# Designing a minibinder against a Kurthia acetyltransferase domain protein

Let's begin with an isoleucine. It sits on a β-strand of our target, an acetyltransferase domain protein from Kurthia, and it offers a partner two things: a backbone that can form hydrogen bonds, and a branched, greasy side chain to gather around.

Here is the target, which may be one domain of the full protein: MEISKYRESDLEEIVDLFLDTVHEINRKDYSLAQLNAWAPYERRQEIIESWQKTLREHISYVARCEHKIVGFADLTLDGQINRIYVHKDYQNRGIAKKLLFELEEEAYQLGLIHLDTMASTTAVPFFQHEGYDIVSEEIAIRNQIALQNFHMRKEL

And here is our starting minibinder, 67 residues long: VVEVTLVRLSFFDDDGGGTYRVRLETSEKDGKTVYTMTYYDEDDPEPETIEVPPEIYAALLRMAARQ

The two are predicted to dock like this:
């Protein structure tokens, strides 16, 4: 497994990874309506166009096994862990931890003193094991569907 | 059954996240309890009401109780 910087050619595979993983992995904590609001397959092209900009602007990393993208993550310049996803078939192999390590190293180089994320219910235990604490609960809204999220923070 | 509180909301693909005044209400439909939240900005005269699952309503009540 290798981790490297995101490339524009990775975009479509990353979006498909996101859509599939949310619907497969996050369904244990979220309803179908919530999954469709979070990861709408019918809006795949809109997501590609939006993520092209943000993945380019953010500090973005990709994890690969044998040329297959198995995870990705991105960090904003002001210290928000914006996205972190691991391929549905590659769970529990330390991939998210390795991706997070790369983002935290970038944060140190930027001189940031803390990192923040809006974690799904599913992701809370992962971030807690990595030293993040829940700061507050938050409700995320999309297309009139409400989902529970958690603001989490780690002091660097 | 009506409560006004301050809660943290975020919006996918929108820069409108923050602390909002939220009204929490329950009602009955076909013998089943329906849970709604209404949120609004003090500068916006057009509040939005959405139906929420019971677990989201419970989370909103917990957020209100912590204030």
């Amino acid at each position: 497994m290798e981790i490297s910087k995101y490339r524009e050619s990775d975009l479509e595979e990353i979006v498909d990874l996101f859509l599939d993983t949310v619907h497969e992995i996050n369904r244990k904590d979220y309803s179908l309506a919530q999954l469709n609001a979070w990861a709408p397959y019918e809006r795949r092209q809109e997501i590609i166009e939006s993520w092209q900009k943000t993945l380019r602007e953010h500090i973005s990393y990709v994890a690969r096994c044998e040329h297959k993208i198995v995870g990705f993550a991105d960090l904003t310049l002001d210290g928000q862990i914006n996205r972190i996803y691991v391929h549905k078939d590659y769970q529990n192999r330390g991939i998210a931890k390795k991706l997070l390590f790369e983002l935290e190293e970038e944060a140190y180089q930027l001189g940031l003193i803390h990192l923040d994320t809006m974690a799904s219910t599913t992701a809370v235990p992962f971030f807690q094991h990595e030293g993040y604490d829940i700061v507050s609960e938050e409700i995320a809204i999309r297309n009139q569907i409400a989902l529970q999220n958690f603001h989490m923070r780690k002091e660097l | 059954v009506v409560e006004v509180t301050l809660v943290r909301l975020s919006f996918f693909d929108d820069d409108g996240g923050g602390t909002y005044r939220v009204r929490l209400e329950t009602s009955e439909k076909d013998g089943k309890t329906v849970y709604t939240m209404t949120y609004y900005d003090e500068d916006d005269p057009e509040p939005e009401t959405i139906e929420v699952p019971p677990e989201i309503y419970a989370a909103l009540l917990r957020m209100a109780a912590r204030q």

Every structure and binding outcome you will meet is a computed prediction, with no laboratory measurement behind it.

Our isoleucine is the target's Ile141. The binder's first strand runs alongside it, with Arg8, Ser10 and Phe12 supplying backbone hydrogen bonds to the stretch from target Ile139 to Ile141. From the binder's helix, Ile56, Leu60 and Met63 cover target Ile139, while Arg62 forms a salt bridge with target Glu137.

A script chooses the mutations. Each variant is built on the running best and compared with it, beginning with this design.

## 1. Glutamate in place of Asp44

Glutamate in place of the binder's Asp44: no real change in predicted binding. The side chain grows by one methylene and keeps its negative charge. Neither acid makes lasting contact with the target from this loop, and the starting design remains the running best.

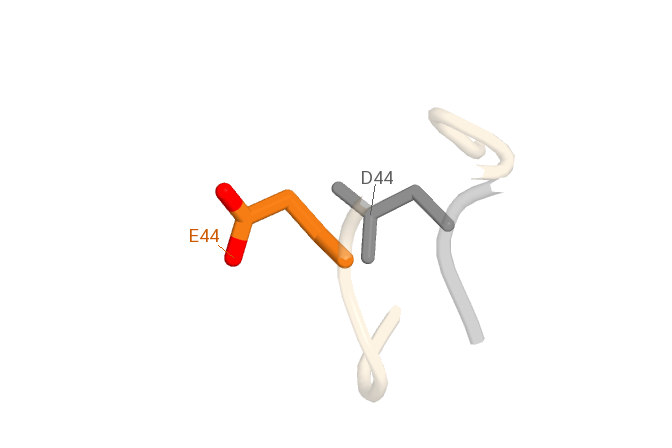
Glutamate in place of binder Asp44, with the old side chain gray and the new one orange; target residues, blue in these close-ups, are too distant to appear here. In every panel, a dashed line is a polar contact in that particular model; the text counts only contacts that most of the models share.

## 2. Aspartate in place of Glu55

The predicted effect of aspartate in place of the binder's Glu55 is neutral. This time an acid gets shorter. Although it sits in the helix right beside binder Ile56, an interface residue, position 55 does not engage the target with either side chain. We keep the glutamate.

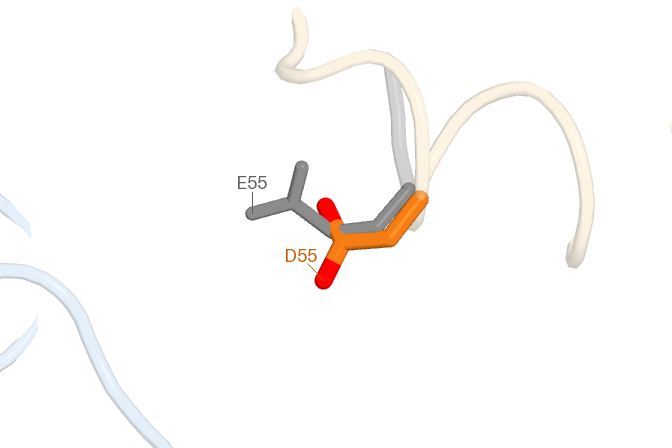
Aspartate in place of binder Glu55, with no target residue near enough to show.

## 3. Asparagine in place of Arg66

Looking at asparagine in place of the binder's Arg66, the computed verdict is neutral. The arginine only grazes target Glu137, and the shorter, uncharged asparagine loses even that. Opposite charges can attract, but this pairing seems too marginal to matter. Arg66 stays.

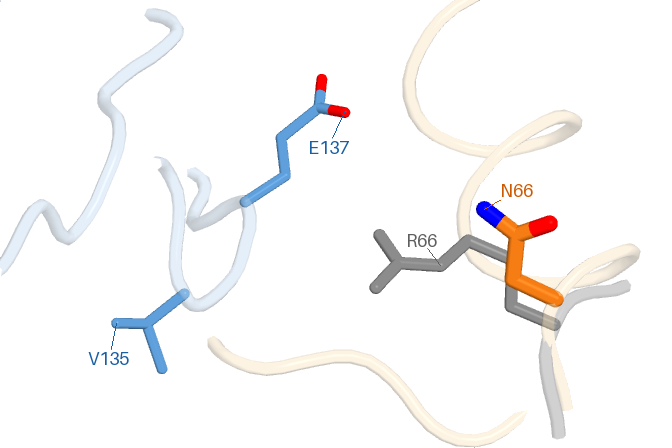
Asparagine in place of binder Arg66, shown with target Val135 and Glu137.

## 4. Valine in place of Leu60

Valine in place of the binder's Leu60 leaves modelled binding about where it was. Both side chains reach from the helix to rest against target Ile139. Valine is a carbon smaller, yet apparently supplies enough nonpolar surface for the same job. With nothing gained, we keep leucine.

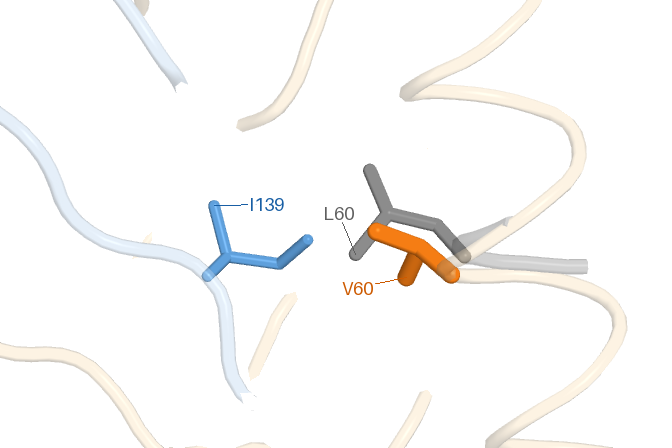
Valine in place of binder Leu60, beside target Ile139.

## 5. Tyrosine in place of Ser10

The effect of tyrosine in place of the binder's Ser10 is predicted to be neutral. This strand position keeps its backbone hydrogen bonds to target Ile139 and Ile141, and the tyrosine adds packing against target Ala140. Meanwhile, binder Arg8 loses its backbone bond to target Ile139, and binder Phe12 comes off target Trp38. The gain and losses may simply cancel, and Ser10 remains.

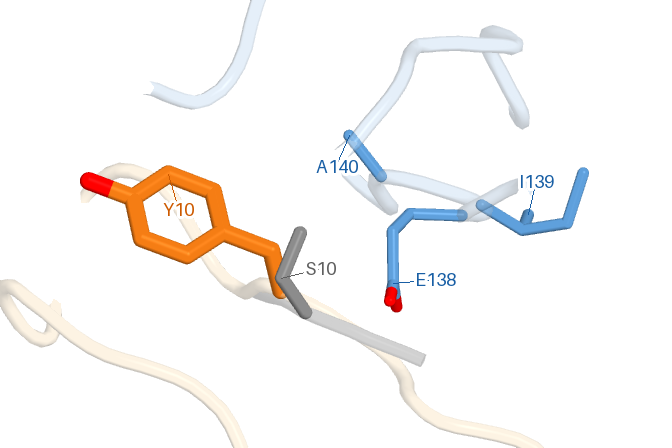
Tyrosine in place of binder Ser10, with target Glu138, Ile139 and Ala140.

## 6. Valine in place of Phe11

For valine in place of the binder's Phe11, the verdict on predicted binding is neutral. The phenylalanine lies against target Ile141, which valine hardly reaches. Along the same binder strand, Leu9 also loses Ile141, and Arg8 gives up its packing on target Glu138 and its backbone bond to target Ile139. The contacts don't explain why these losses cost so little. We continue with the starting design.

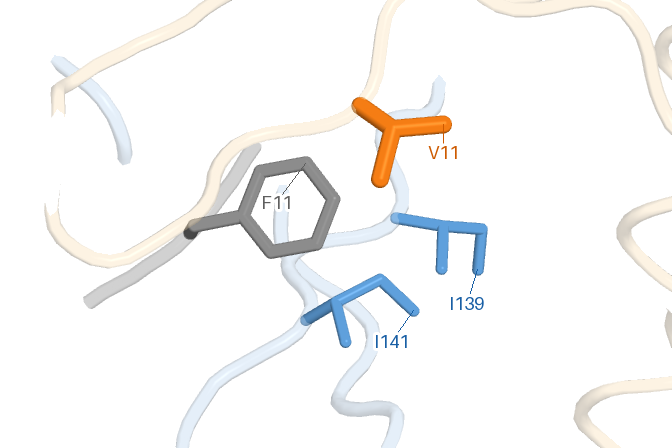
Valine in place of binder Phe11, with target Ile139 and Ile141 and the old binder superimposed on the new pose.

## 7. Isoleucine in place of Asp13

Isoleucine in place of the binder's Asp13: a better binder, by prediction. The aspartate, in the first strand, merely brushes target Arg142, whereas isoleucine settles against target Ile141. Next door, binder Asp14 gains a backbone-to-backbone hydrogen bond with Ile141 and a hydrogen bond to the backbone of target Asn143. Farther back, binder Arg8 loses its salt bridge and packing with target Glu138, along with its backbone bond to target Ile139.

Why might that trade pay? Isoleucine is β-branched and favors strands, so it plausibly steadies this end of the pairing while covering nonpolar surface. This variant becomes the running best.

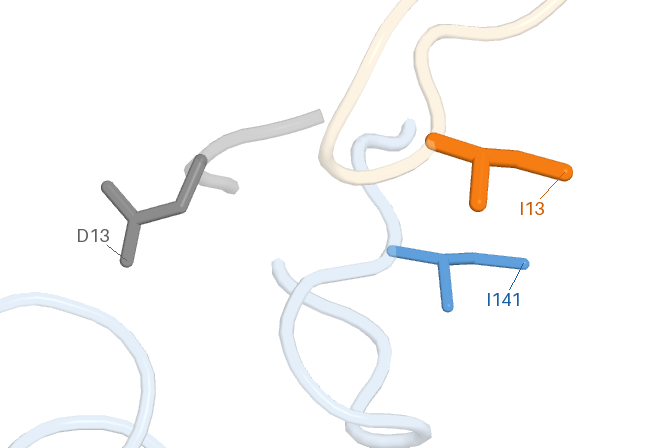
Isoleucine in place of binder Asp13, with target Ile141 and the old binder overlaid on the new pose.

## 8. Leucine in place of Met37

The modelled effect of leucine in place of the binder's Met37 is neutral. Methionine extends from the third strand to lean on target Ile141, while the shorter leucine only skims it. Binder Asp14 picks up a hydrogen bond to target Arg142 involving the backbone, which may offset the looser packing. We keep Met37.

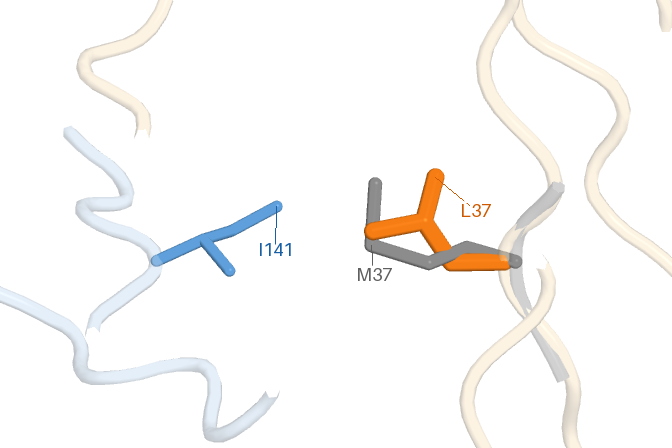
Leucine in place of binder Met37, near target Ile141.

## 9. Asparagine in place of Arg62

Looking at asparagine in place of the binder's Arg62, the predicted verdict is unfavorable. This helix arginine lies against target Glu137 and forms a salt bridge with it. Asparagine has neither the charge nor the length, and scarcely meets the glutamate. Compare the same swap at binder position 66, which has no salt bridge to lose: that probably accounts for the difference. Arg62 stays.

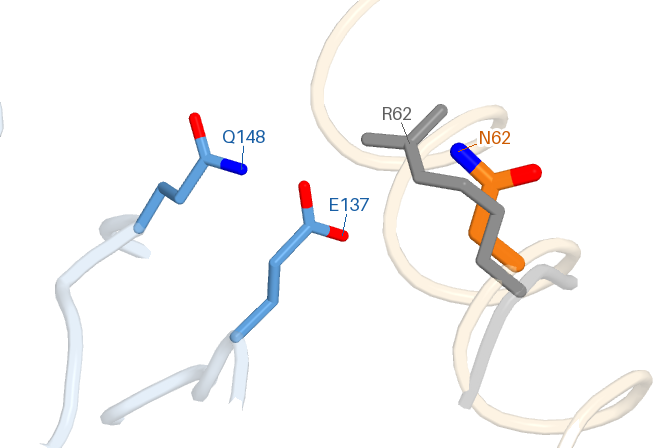
Asparagine in place of binder Arg62, with target Glu137 and Gln148.

## 10. Tryptophan in place of Phe11

Tryptophan in place of the binder's Phe11: a far worse binder in the prediction. Either ring presses on target Ile141, but with tryptophan the binder shifts on the target. Backbone bonding to Ile141 passes from binder Phe12 and Asp14 to Ser10 and Trp11. Binder Ile13 loses its hold on Ile141, while binder Leu9 gains contact with target Ile139.

Since the smaller valine is tolerated here in the starting design, a reasonable inference is that the bulky indole cannot fit without disturbing the strand pairing. We keep phenylalanine.

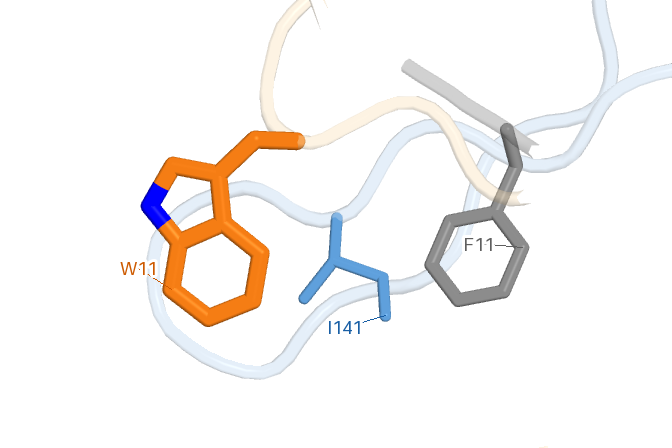
Tryptophan in place of binder Phe11, with target Ile141 and the old binder superimposed on the new pose.

## 11. Serine in place of Arg62

The expected effect of serine in place of the binder's Arg62 on binding is negative. The salt bridge and packing with target Glu137 disappear, and the little serine finds no stable partner on the target. Two different short, neutral side chains now point the same way, suggesting that this position needs arginine's charge, its reach, or both. The running best is unchanged.

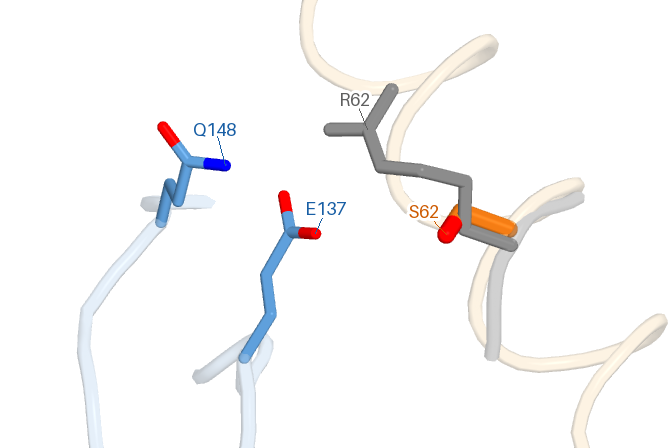
Serine in place of binder Arg62, with target Glu137 and Gln148.

## 12. Serine in place of Phe12

With serine in place of the binder's Phe12, the computed binding verdict is favorable. In the starting design, this phenylalanine contacts target Trp38, Ala140, Arg142 and Leu147, but in the running best its only steady contact is a backbone hydrogen bond to target Ile141. Serine preserves that bond and adds a hydrogen bond to target Arg142.

We seem to be exchanging an underused ring for a small polar residue that suits its neighbor. Ser12 joins Ile13 in the running best.

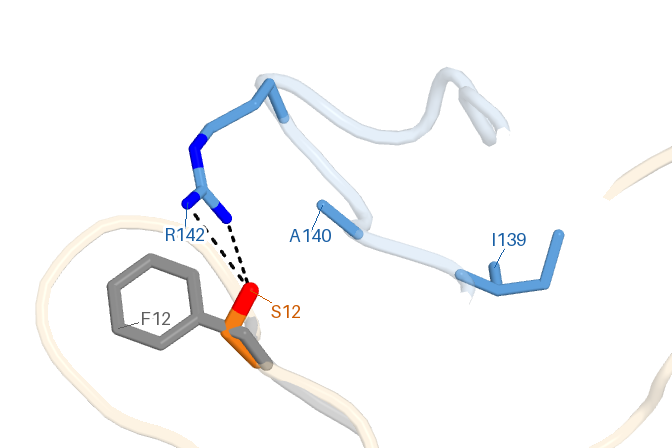
Serine in place of binder Phe12, with target Ile139, Ala140 and Arg142.

## 13. Phenylalanine in place of Ile13

Phenylalanine in place of the binder's Ile13 gives a much worse predicted binder. The ring still meets target Ile141, but its neighbors rearrange. Binder Ser12 loses its hydrogen bond to target Arg142, and binder Asp14 loses its bonds to the backbones of target Ile141 and Asn143. In return, Ser12 pairs with the backbone of target Ile139, and Asp14 forms a salt bridge with Arg142.

Those replacements apparently fall short. Being hydrophobic seems insufficient here, and isoleucine's compact, branched shape may be what lets the surrounding bonds line up. We keep Ile13.

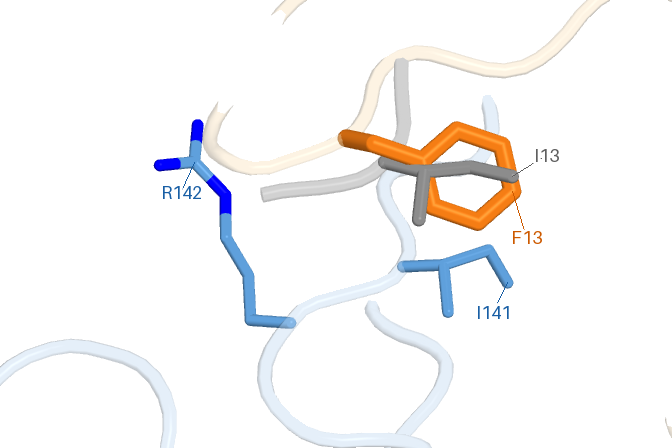
Phenylalanine in place of binder Ile13, with target Ile141 and Arg142.

## 14. Valine in place of Ala59

The effect of valine in place of the binder's Ala59 on modelled binding is positive. From the helix, alanine makes only glancing contact with target Glu137, Ile139 and Gln148. Valine, two carbons larger, sits properly against Ile139 and Gln148. It probably fills spare room between the helix and the target, which would outweigh its lower preference for helices. We carry Val59 forward with Ser12 and Ile13.

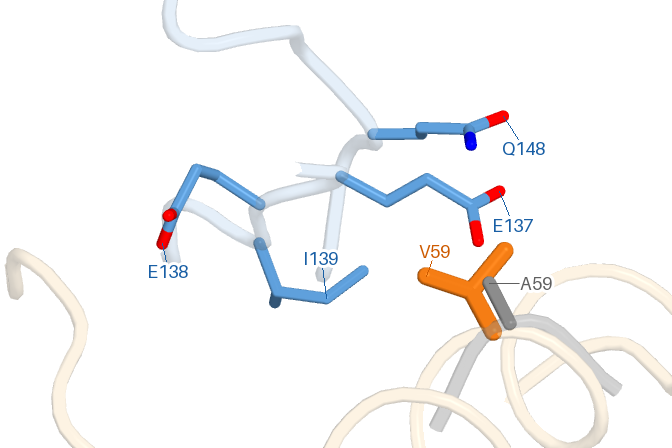
Valine in place of binder Ala59, with target Glu137, Glu138, Ile139 and Gln148.

## 15. Tyrosine in place of Gly17

Looking at tyrosine in place of the binder's Gly17, the predicted binding verdict is neutral. Chemically this is a big jump, from no side chain to an aromatic ring. But neither residue holds a contact with the target from this spot in the second strand, which likely explains the indifference. Gly17 stays.

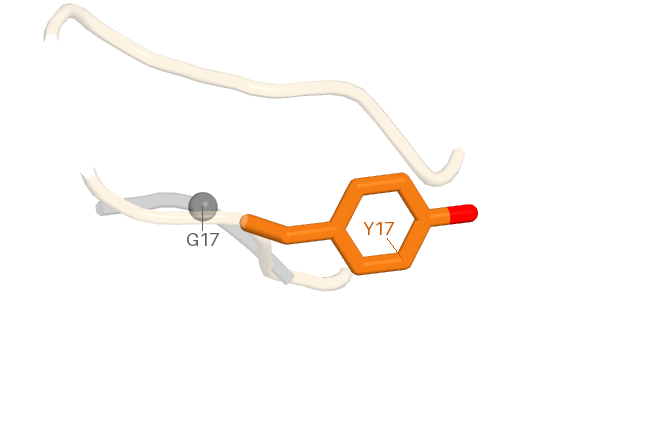
Tyrosine in place of binder Gly17, with no target residue close enough to appear.

## 16. Tyrosine in place of Glu48

Tyrosine in place of the binder's Glu48: essentially no change in expected binding. The glutamate, on the fourth strand, hydrogen-bonds to Gln144 in a target loop, and tyrosine retains only a faint touch. That bond may be worth little, perhaps because water can serve both partners about as well. We keep Glu48.

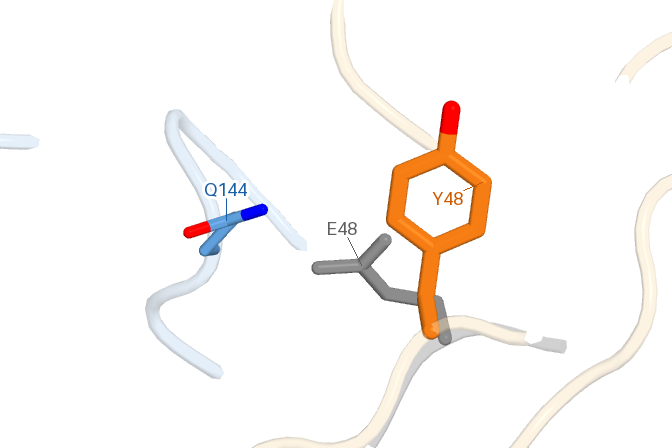
Tyrosine in place of binder Glu48, beside target Gln144.

## What this target wants from a binder

The best design overall is variant 14: VVEVTLVRLSFSIDDGGGTYRVRLETSEKDGKTVYTMTYYDEDDPEPETIEVPPEIYAVLLRMAARQ

It carries serine in place of Phe12, isoleucine in place of Asp13 and valine in place of Ala59. It is predicted to bind far better than the starting design, and its interface is modelled with confidence.

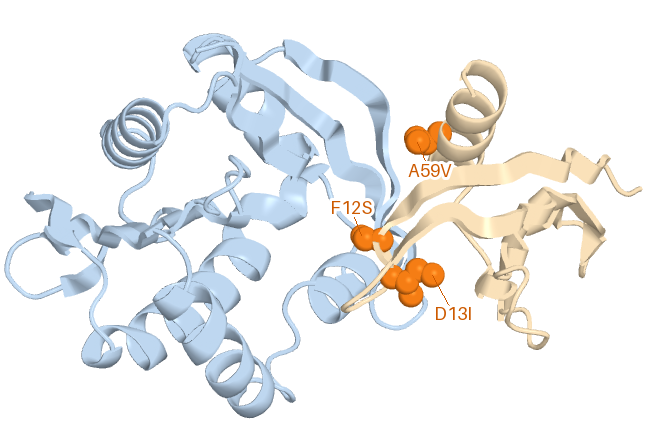
The whole final complex, with the target pale blue, the binder pale orange and the side chains that differ from the start as orange spheres.

So what should you take away? First, the predictions favor a binder strand paired with the backbone of target Ile141, here through Ser12 and Asp14. They prefer a small polar side chain at binder position 12, bonding to target Arg142, and a compact, branched hydrophobe at 13. Binder Asp14 also reaches the backbone of target Asn143.

Second, they favor nonpolar cover for both target isoleucines. Binder Phe11, Ile13, Met37, Tyr39 and Ile50 surround Ile141, while binder Ile56, Val59, Leu60 and Met63 cover Ile139. Valine does better than alanine at 59, and the smaller or shorter hydrophobes tried at 11, 37 and 60 are tolerated. Positions 39, 50, 56 and 63 are untested, so their roles rest on contacts alone.

Third, they favor a long, positive side chain at binder position 62, facing target Glu137. Mutations away from the interface or on its fringe bring no predicted benefit.

The things to avoid, on these predictions, are short neutral residues at binder position 62 and oversized rings beside target Ile141, namely tryptophan at binder position 11 and phenylalanine at 13. The favored design adds bulk where there appears to be room, while keeping the backbone hydrogen bonds around target Ile141 in place.